The target was a PDZ domain-containing protein from Teleostei.

Target sequence: MGTGDYICVTVHGGAPWGFSLREGEGDAYRRLQVYQVEGGGHASLAGICEGDEVVSLNGESCGELSLPKAYALIDASVDCLQLLVKR

Starting binder: QSEEDVERALRLLSIYLKQLKILLKEYGLEEEEEKVERIFLEKFVEIFSKAESFEEFERLLANEMHKILSSYFQVTESKSEDGYIFVLKRLKFN

All structures here were modeled, so every effect on binding is a prediction rather than a measurement.

## Variant 1

Carrying R11E+E26G+S80A, the binder probably bound about as well as the starting design. It lost Arg11's salt bridge to target Asp79, Glu26's hydrogen bond and packing with target Tyr6, and Ser80's hydrogen bond to the backbone of target Leu45. Binder Glu81 gained a backbone hydrogen bond to Leu45, perhaps compensating. The starting sequence remained the working design.

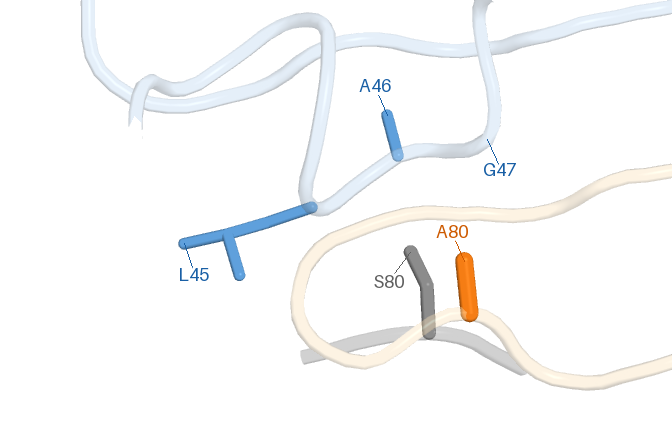
S80A near target Leu45, Ala46 and Gly47, with the old side chain gray, the new one orange and target residues blue. Only one of the repeated predictions is pictured each time, with dashes for its possible hydrogen bonds; a bond that most other predictions lack is treated as absent in the text.

## Variant 2

Once Y16R+F86Y was in the sequence, predicted affinity was essentially unchanged, and neither change was kept. In the binder's first helix, Arg16 replaced Tyr16's hydrogen bond and packing at target Gln82 with hydrogen bonds to target Thr10 and Gln82. In the second strand, Tyr86 preserved the packing and backbone hydrogen bond with target Cys8, as suits a swap between similar rings.

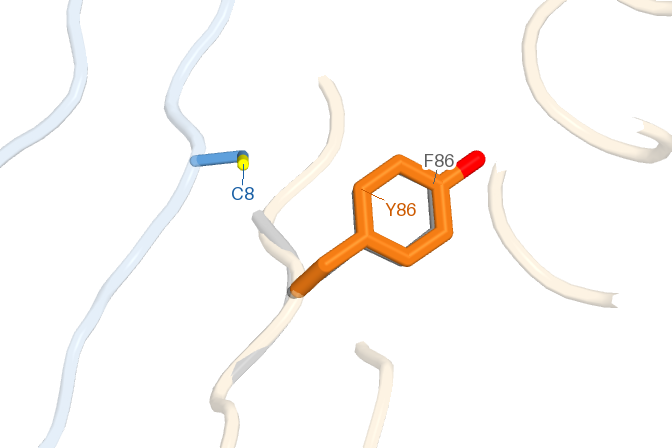
F86Y beside target Cys8.

## Variant 3

The complex with the E4R+L88I variant was predicted to be tighter, and this variant became the working design. Binder position 4 had no steady target contact before or after. Ile88, like leucine, packed against target Tyr6 and hydrogen-bonded to its backbone, while binder Tyr84 gained packing on target Thr10. Isoleucine's branched side chain favors strands and may have steadied the pairing, but the contacts did not clearly explain the gain.

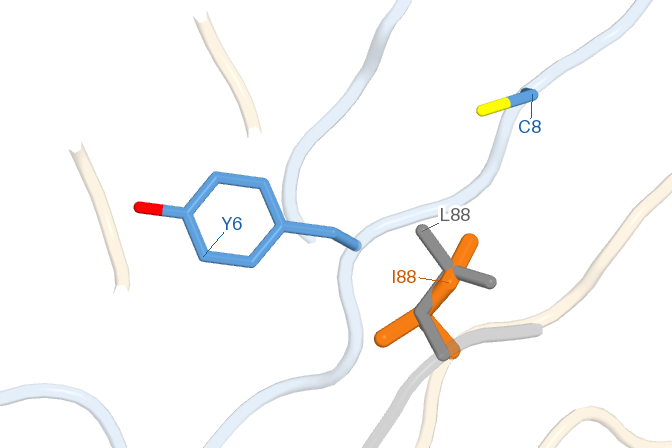
L88I with target Tyr6 and Cys8.

## Variant 4

With Y27A+F86Q, the binder was probably no different in strength from the working design, which stood. Ala27 no longer reached target Tyr6. The binder shifted on the target, and Gln86 lay against target Ala46, giving up its position's backbone pairing with Cys8. New packing, including binder Leu91 on target Tyr6, may have offset the losses.

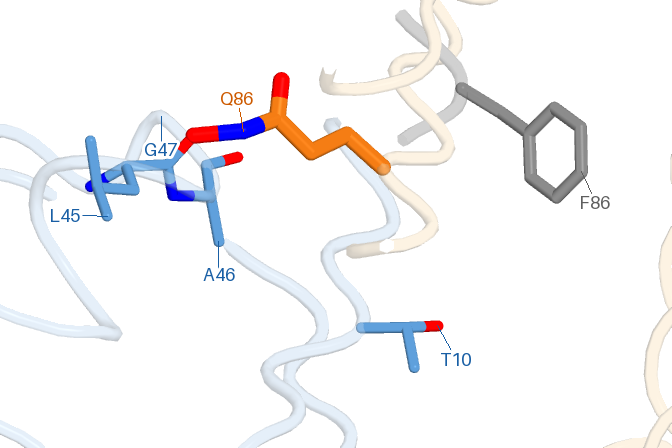
F86Q with target Thr10, Leu45, Ala46 and Gly47, the old binder overlaid on the new pose.

## Variant 5

Once I15M+D82H was introduced, predicted affinity rose, and both changes were carried forward. Met15 packed on target Asn58 and Gln82, as isoleucine had. In the binder's loop, His82 retained the backbone pairing with target His12 and packing on Leu45, but lost aspartate's additional hydrogen bonds to His12 and His42.

The gain therefore came despite lost hydrogen bonds. Removing a charge beside a leucine may have lowered the cost of shedding water, though neither change was tested alone.

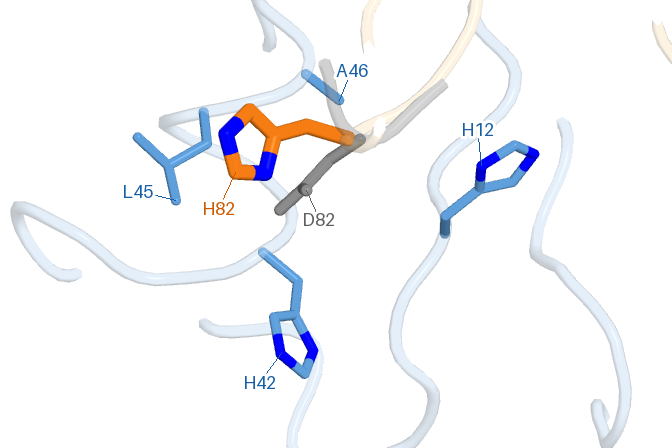
D82H among target His12, His42, Leu45 and Ala46.

## Variant 6

The K18G+E26T variant was modeled to bind about as tightly as the working design and was set aside. Gly18 lost lysine's salt bridge to target Glu60 and only grazed Gly59. Thr26 still packed on target Tyr6, without glutamate's hydrogen bond. Such polar contacts often add little, because water competes for both partners.

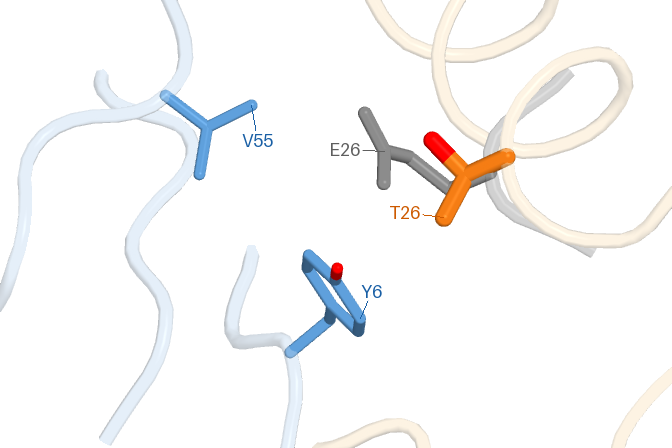
E26T near target Tyr6 and Val55.

## Variant 7

Carrying Q19I+I22L+H82I, the binder was probably far weaker than the working design, so the changes were dropped. Ile19 added packing on target Gln82 and Leu84 but could not make glutamine's hydrogen bond to the Leu83 backbone. Leu22 stayed on target Leu84 while trading Ser61 for Val55. Ile82 kept its backbone pairing and pressed against target Val11, His12, His42, Leu45 and Ala46.

More hydrophobic contact need not mean a better fit. Binder Tyr84 lost its packing on target His12, and Arg8 its packing on Asp79, suggesting a disturbance that could not be pinned on one change.

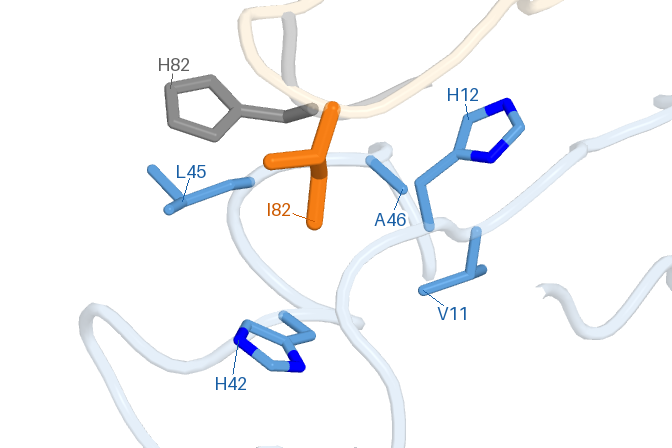
H82I among target Val11, His12, His42, Leu45 and Ala46.

## Variant 8

With Q19T+S80N+I85M in the sequence, affinity was predicted to be higher, and this became the working design. Thr19 exchanged glutamine's contacts with target Cys8 and Leu83 for a hydrogen bond to Gln82 and packing on Gln82 and Leu84. Threonine offers both a hydroxyl and a methyl group, plausibly suiting this mixed surface.

Asn80 brushed target Leu45, where serine no longer made steady contact. Met85 kept the packing on target Ile7 and Val9 and extended it to Gly47. Binder Met15 also reached target Cys80, and Phe54 reached Asp79. Any of these could have contributed.

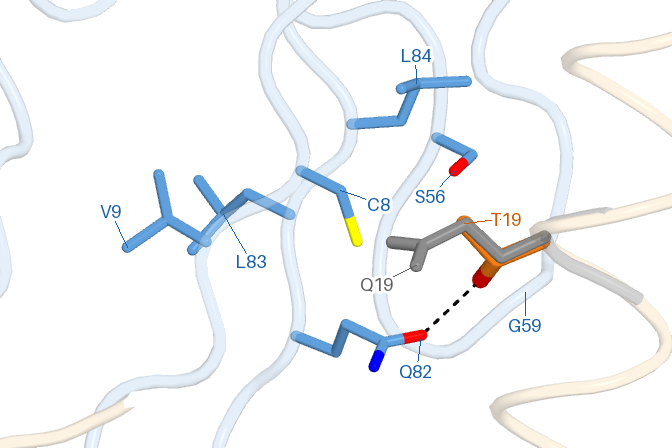
Q19T with target Cys8, Val9, Ser56, Gly59, Gln82, Leu83 and Leu84.

## Variant 9

The complex with the L20I+A62H variant was computed to be about as tight as before, and the working design stayed. Neither binder position, in the first and third helices respectively, touched the target steadily with either side chain.

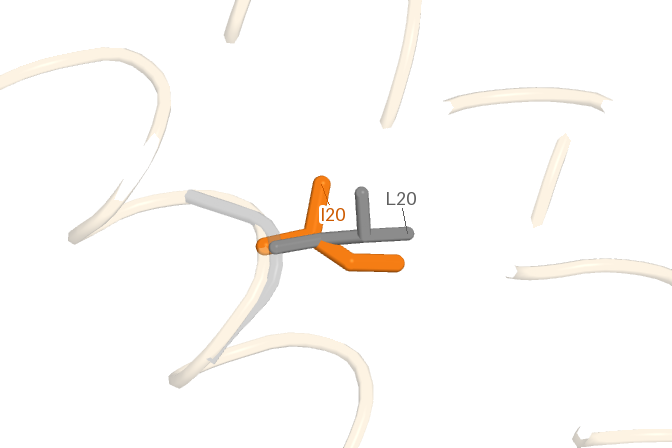
L20I, with no target residue close enough to be drawn.

## Variant 10

Carrying Y16N+E58P+I88A, the binder probably bound much more weakly, and the variant was discarded. Asn16 hydrogen-bonded to target Gln82 in place of tyrosine's packing. Pro58 lost glutamate's hydrogen bond and packing with target His12, and proline may also have distorted the third helix. Ala88 kept the backbone hydrogen bond to target Tyr6 but was too short to pack against it. The loss could have come from any or all of these.

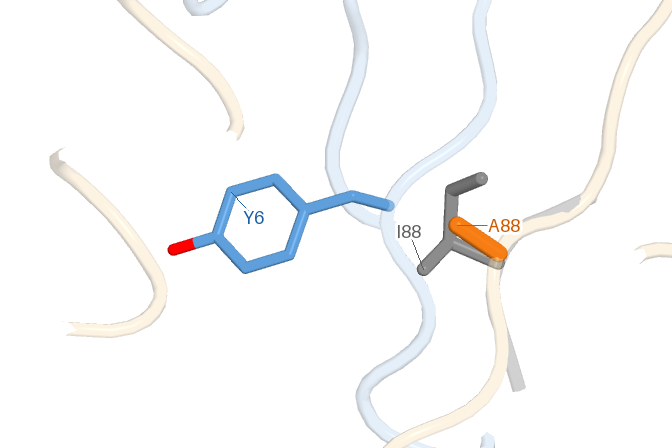
I88A beside target Tyr6.

## Variant 11

Once R8Y+I88H was in place, predicted affinity fell sharply, and neither change was kept. Tyr8 only skimmed target Asp79 and Cys80, losing arginine's salt bridge to Asp79. Binder Arg11 and Phe54 lost Asp79 too. His88 packed on target Tyr6 and Cys8 but lacked the backbone hydrogen bond to Tyr6. The binder thus appeared to loosen both at the target's acidic loop and at the end of the strand pairing.

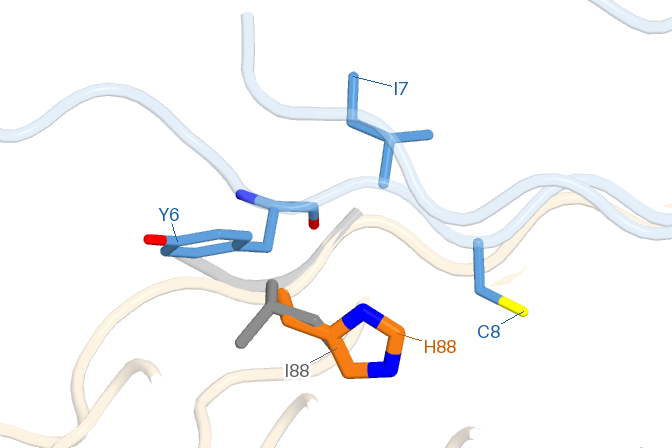
I88H with target Tyr6, Ile7 and Cys8.

## Variant 12

The K18G+A62H+K89R variant was predicted to bind as tightly as the working design, which was retained. Gly18 again gave up the salt bridge to target Glu60, although binder Ile22 now packed on Glu60 and Ser56. His62 made no steady target contact. Arg89 preserved lysine's positive charge and salt bridge to target Asp5, adding some packing.

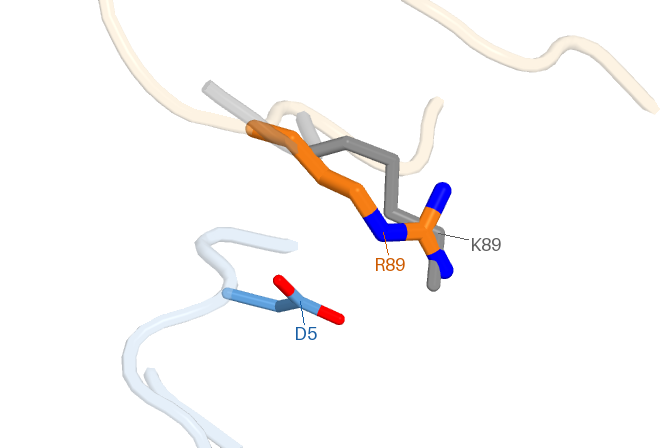
K89R beside target Asp5.

## Variant 13

With K18G+E52K, the binder was probably about as strong as before, and the changes were not adopted. The charge reversal at position 52 lay in a binder loop without steady target contact. Binder Ile22 again picked up target Ser56 and Glu60, perhaps making up for Lys18's lost salt bridge and packing.

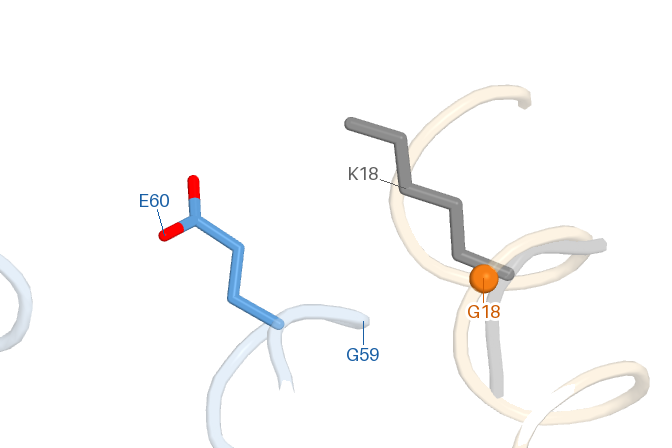
K18G near target Gly59 and Glu60.

## Variant 14

Once K25E+Y27F was introduced, predicted affinity held level, leaving the working design in place. Binder position 25 made no steady target contact with either charge. Phe27 packed on target Tyr6 as tyrosine had, suggesting that the hydroxyl was dispensable.

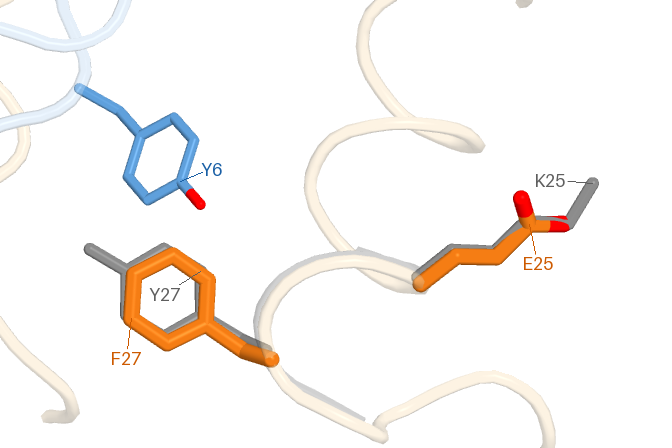
Y27F and K25E with target Tyr6.

## Variant 15

The complex with the K18G+F48L+K89R variant was modeled as about equally tight, so nothing was carried forward. Gly18 lost the salt bridge to target Glu60, Arg89 maintained the one to Asp5, and position 48 in the second helix remained without steady target contact. Binder Phe54 lost its packing on target Asp79, suggesting that this contact was not essential.

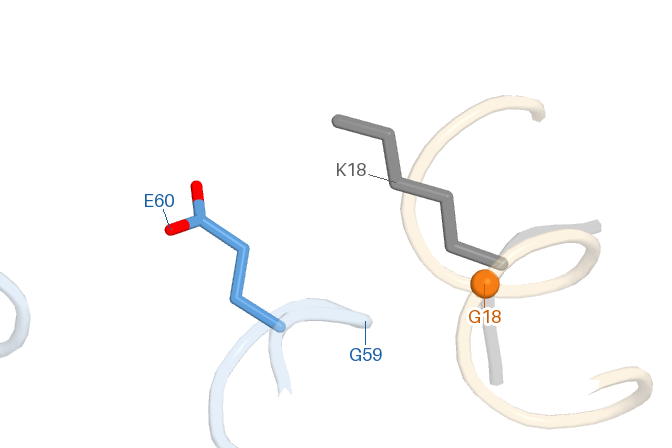
K18G alongside target Gly59 and Glu60.

## Variant 16

Carrying L12M+Y84F, the binder probably matched the working design, which stood. Met12 only grazed target Asp79 and Cys80, much as leucine had grazed Cys80. Phe84 kept the backbone hydrogen bond to target Thr10 and the packing on Thr10 and His12, so the ring apparently sufficed. Binder Arg11 lost its salt bridge to target Asp79 without evident cost.

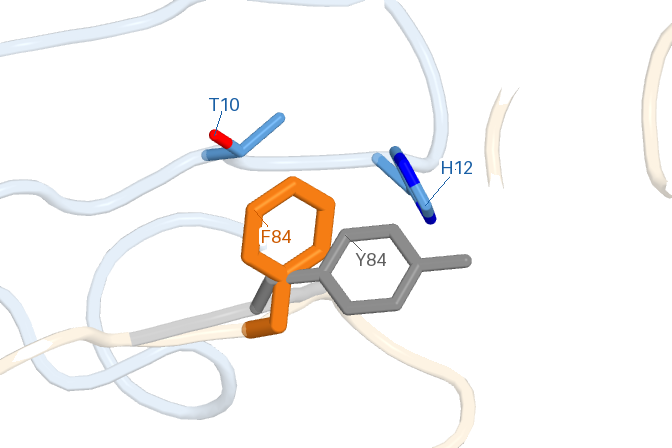
Y84F with target Thr10 and His12.

## Variant 17

With L12R+I22V in the sequence, predicted affinity was about the same, and the changes were left out. Arg12 packed on target Cys80 and formed a salt bridge to Asp79 while binder Arg11 lost its own, so one arginine seemed to replace another. The smaller Val22 stayed on target Leu84, trading Ser61 for Ser56.

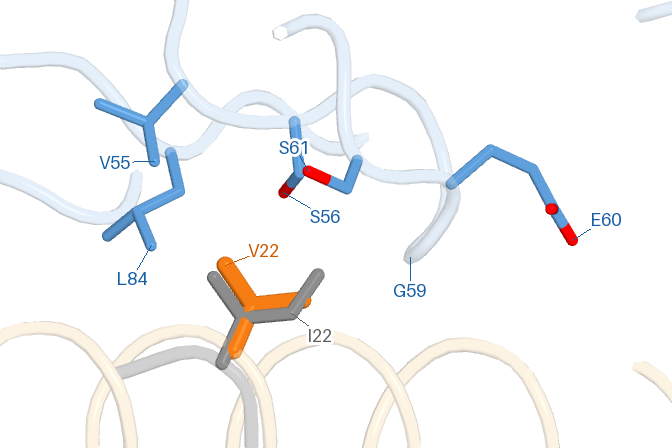
I22V with target Val55, Ser56, Gly59, Glu60, Ser61 and Leu84.

## What the predictions favored

The best design was variant 8, which had accumulated E4R+I15M+Q19T+S80N+D82H+I85M+L88I. Its interface was modeled with confidence, and it was predicted to bind far better than the starting design.

Final binder: QSERDVERALRLLSMYLKTLKILLKEYGLEEEEEKVERIFLEKFVEIFSKAESFEEFERLLANEMHKILSSYFQVTESKNEHGYMFVIKRLKFN

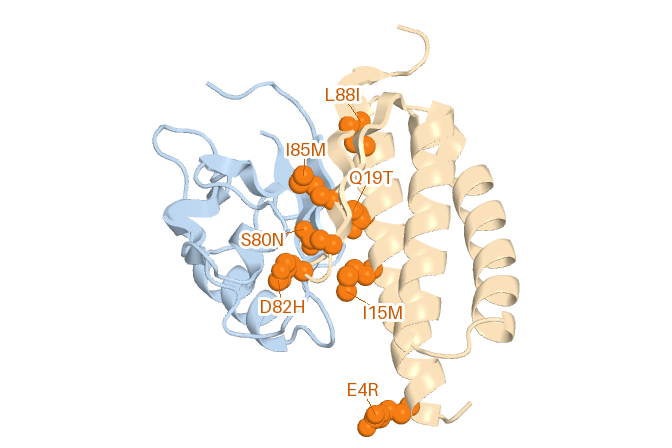
The final complex, with the target pale blue, the binder pale orange and side chains that differ from the start as orange spheres.

The predictions favored a binder whose loop and second strand paired backbone to backbone with target His12, Thr10, Cys8 and Tyr6, through positions 82, 84, 86 and 88. The preferred side chains were histidine at 82, an aromatic ring at 84, methionine at 85 over target Ile7 and Val9, and isoleucine at 88 against Tyr6. Position 86 was more permissive. Because changes always came in groups, each preference was an inference.

Along the first helix, the models favored methionine at 15 and threonine at 19 around target Gln82, aliphatic side chains at 22 and 23 on Leu84, and positive charge near Asp79. Binder Arg8 looked the most worth preserving there, whereas the polar contacts of Arg11, Lys18 and Glu26 appeared expendable. Either lysine or arginine at 89 suited target Asp5.

The combinations to avoid, all predicted to bind far more weakly, put alanine or histidine at 88 alongside tyrosine-to-asparagine at 16 and proline at 58, or tyrosine at 8, respectively, or put isoleucine at both 19 and 82 with leucine at 22. Overall, the predictions favored a well-packed strand pairing and a helix matched to the target's partly polar surface over simply adding salt bridges or hydrophobic contact.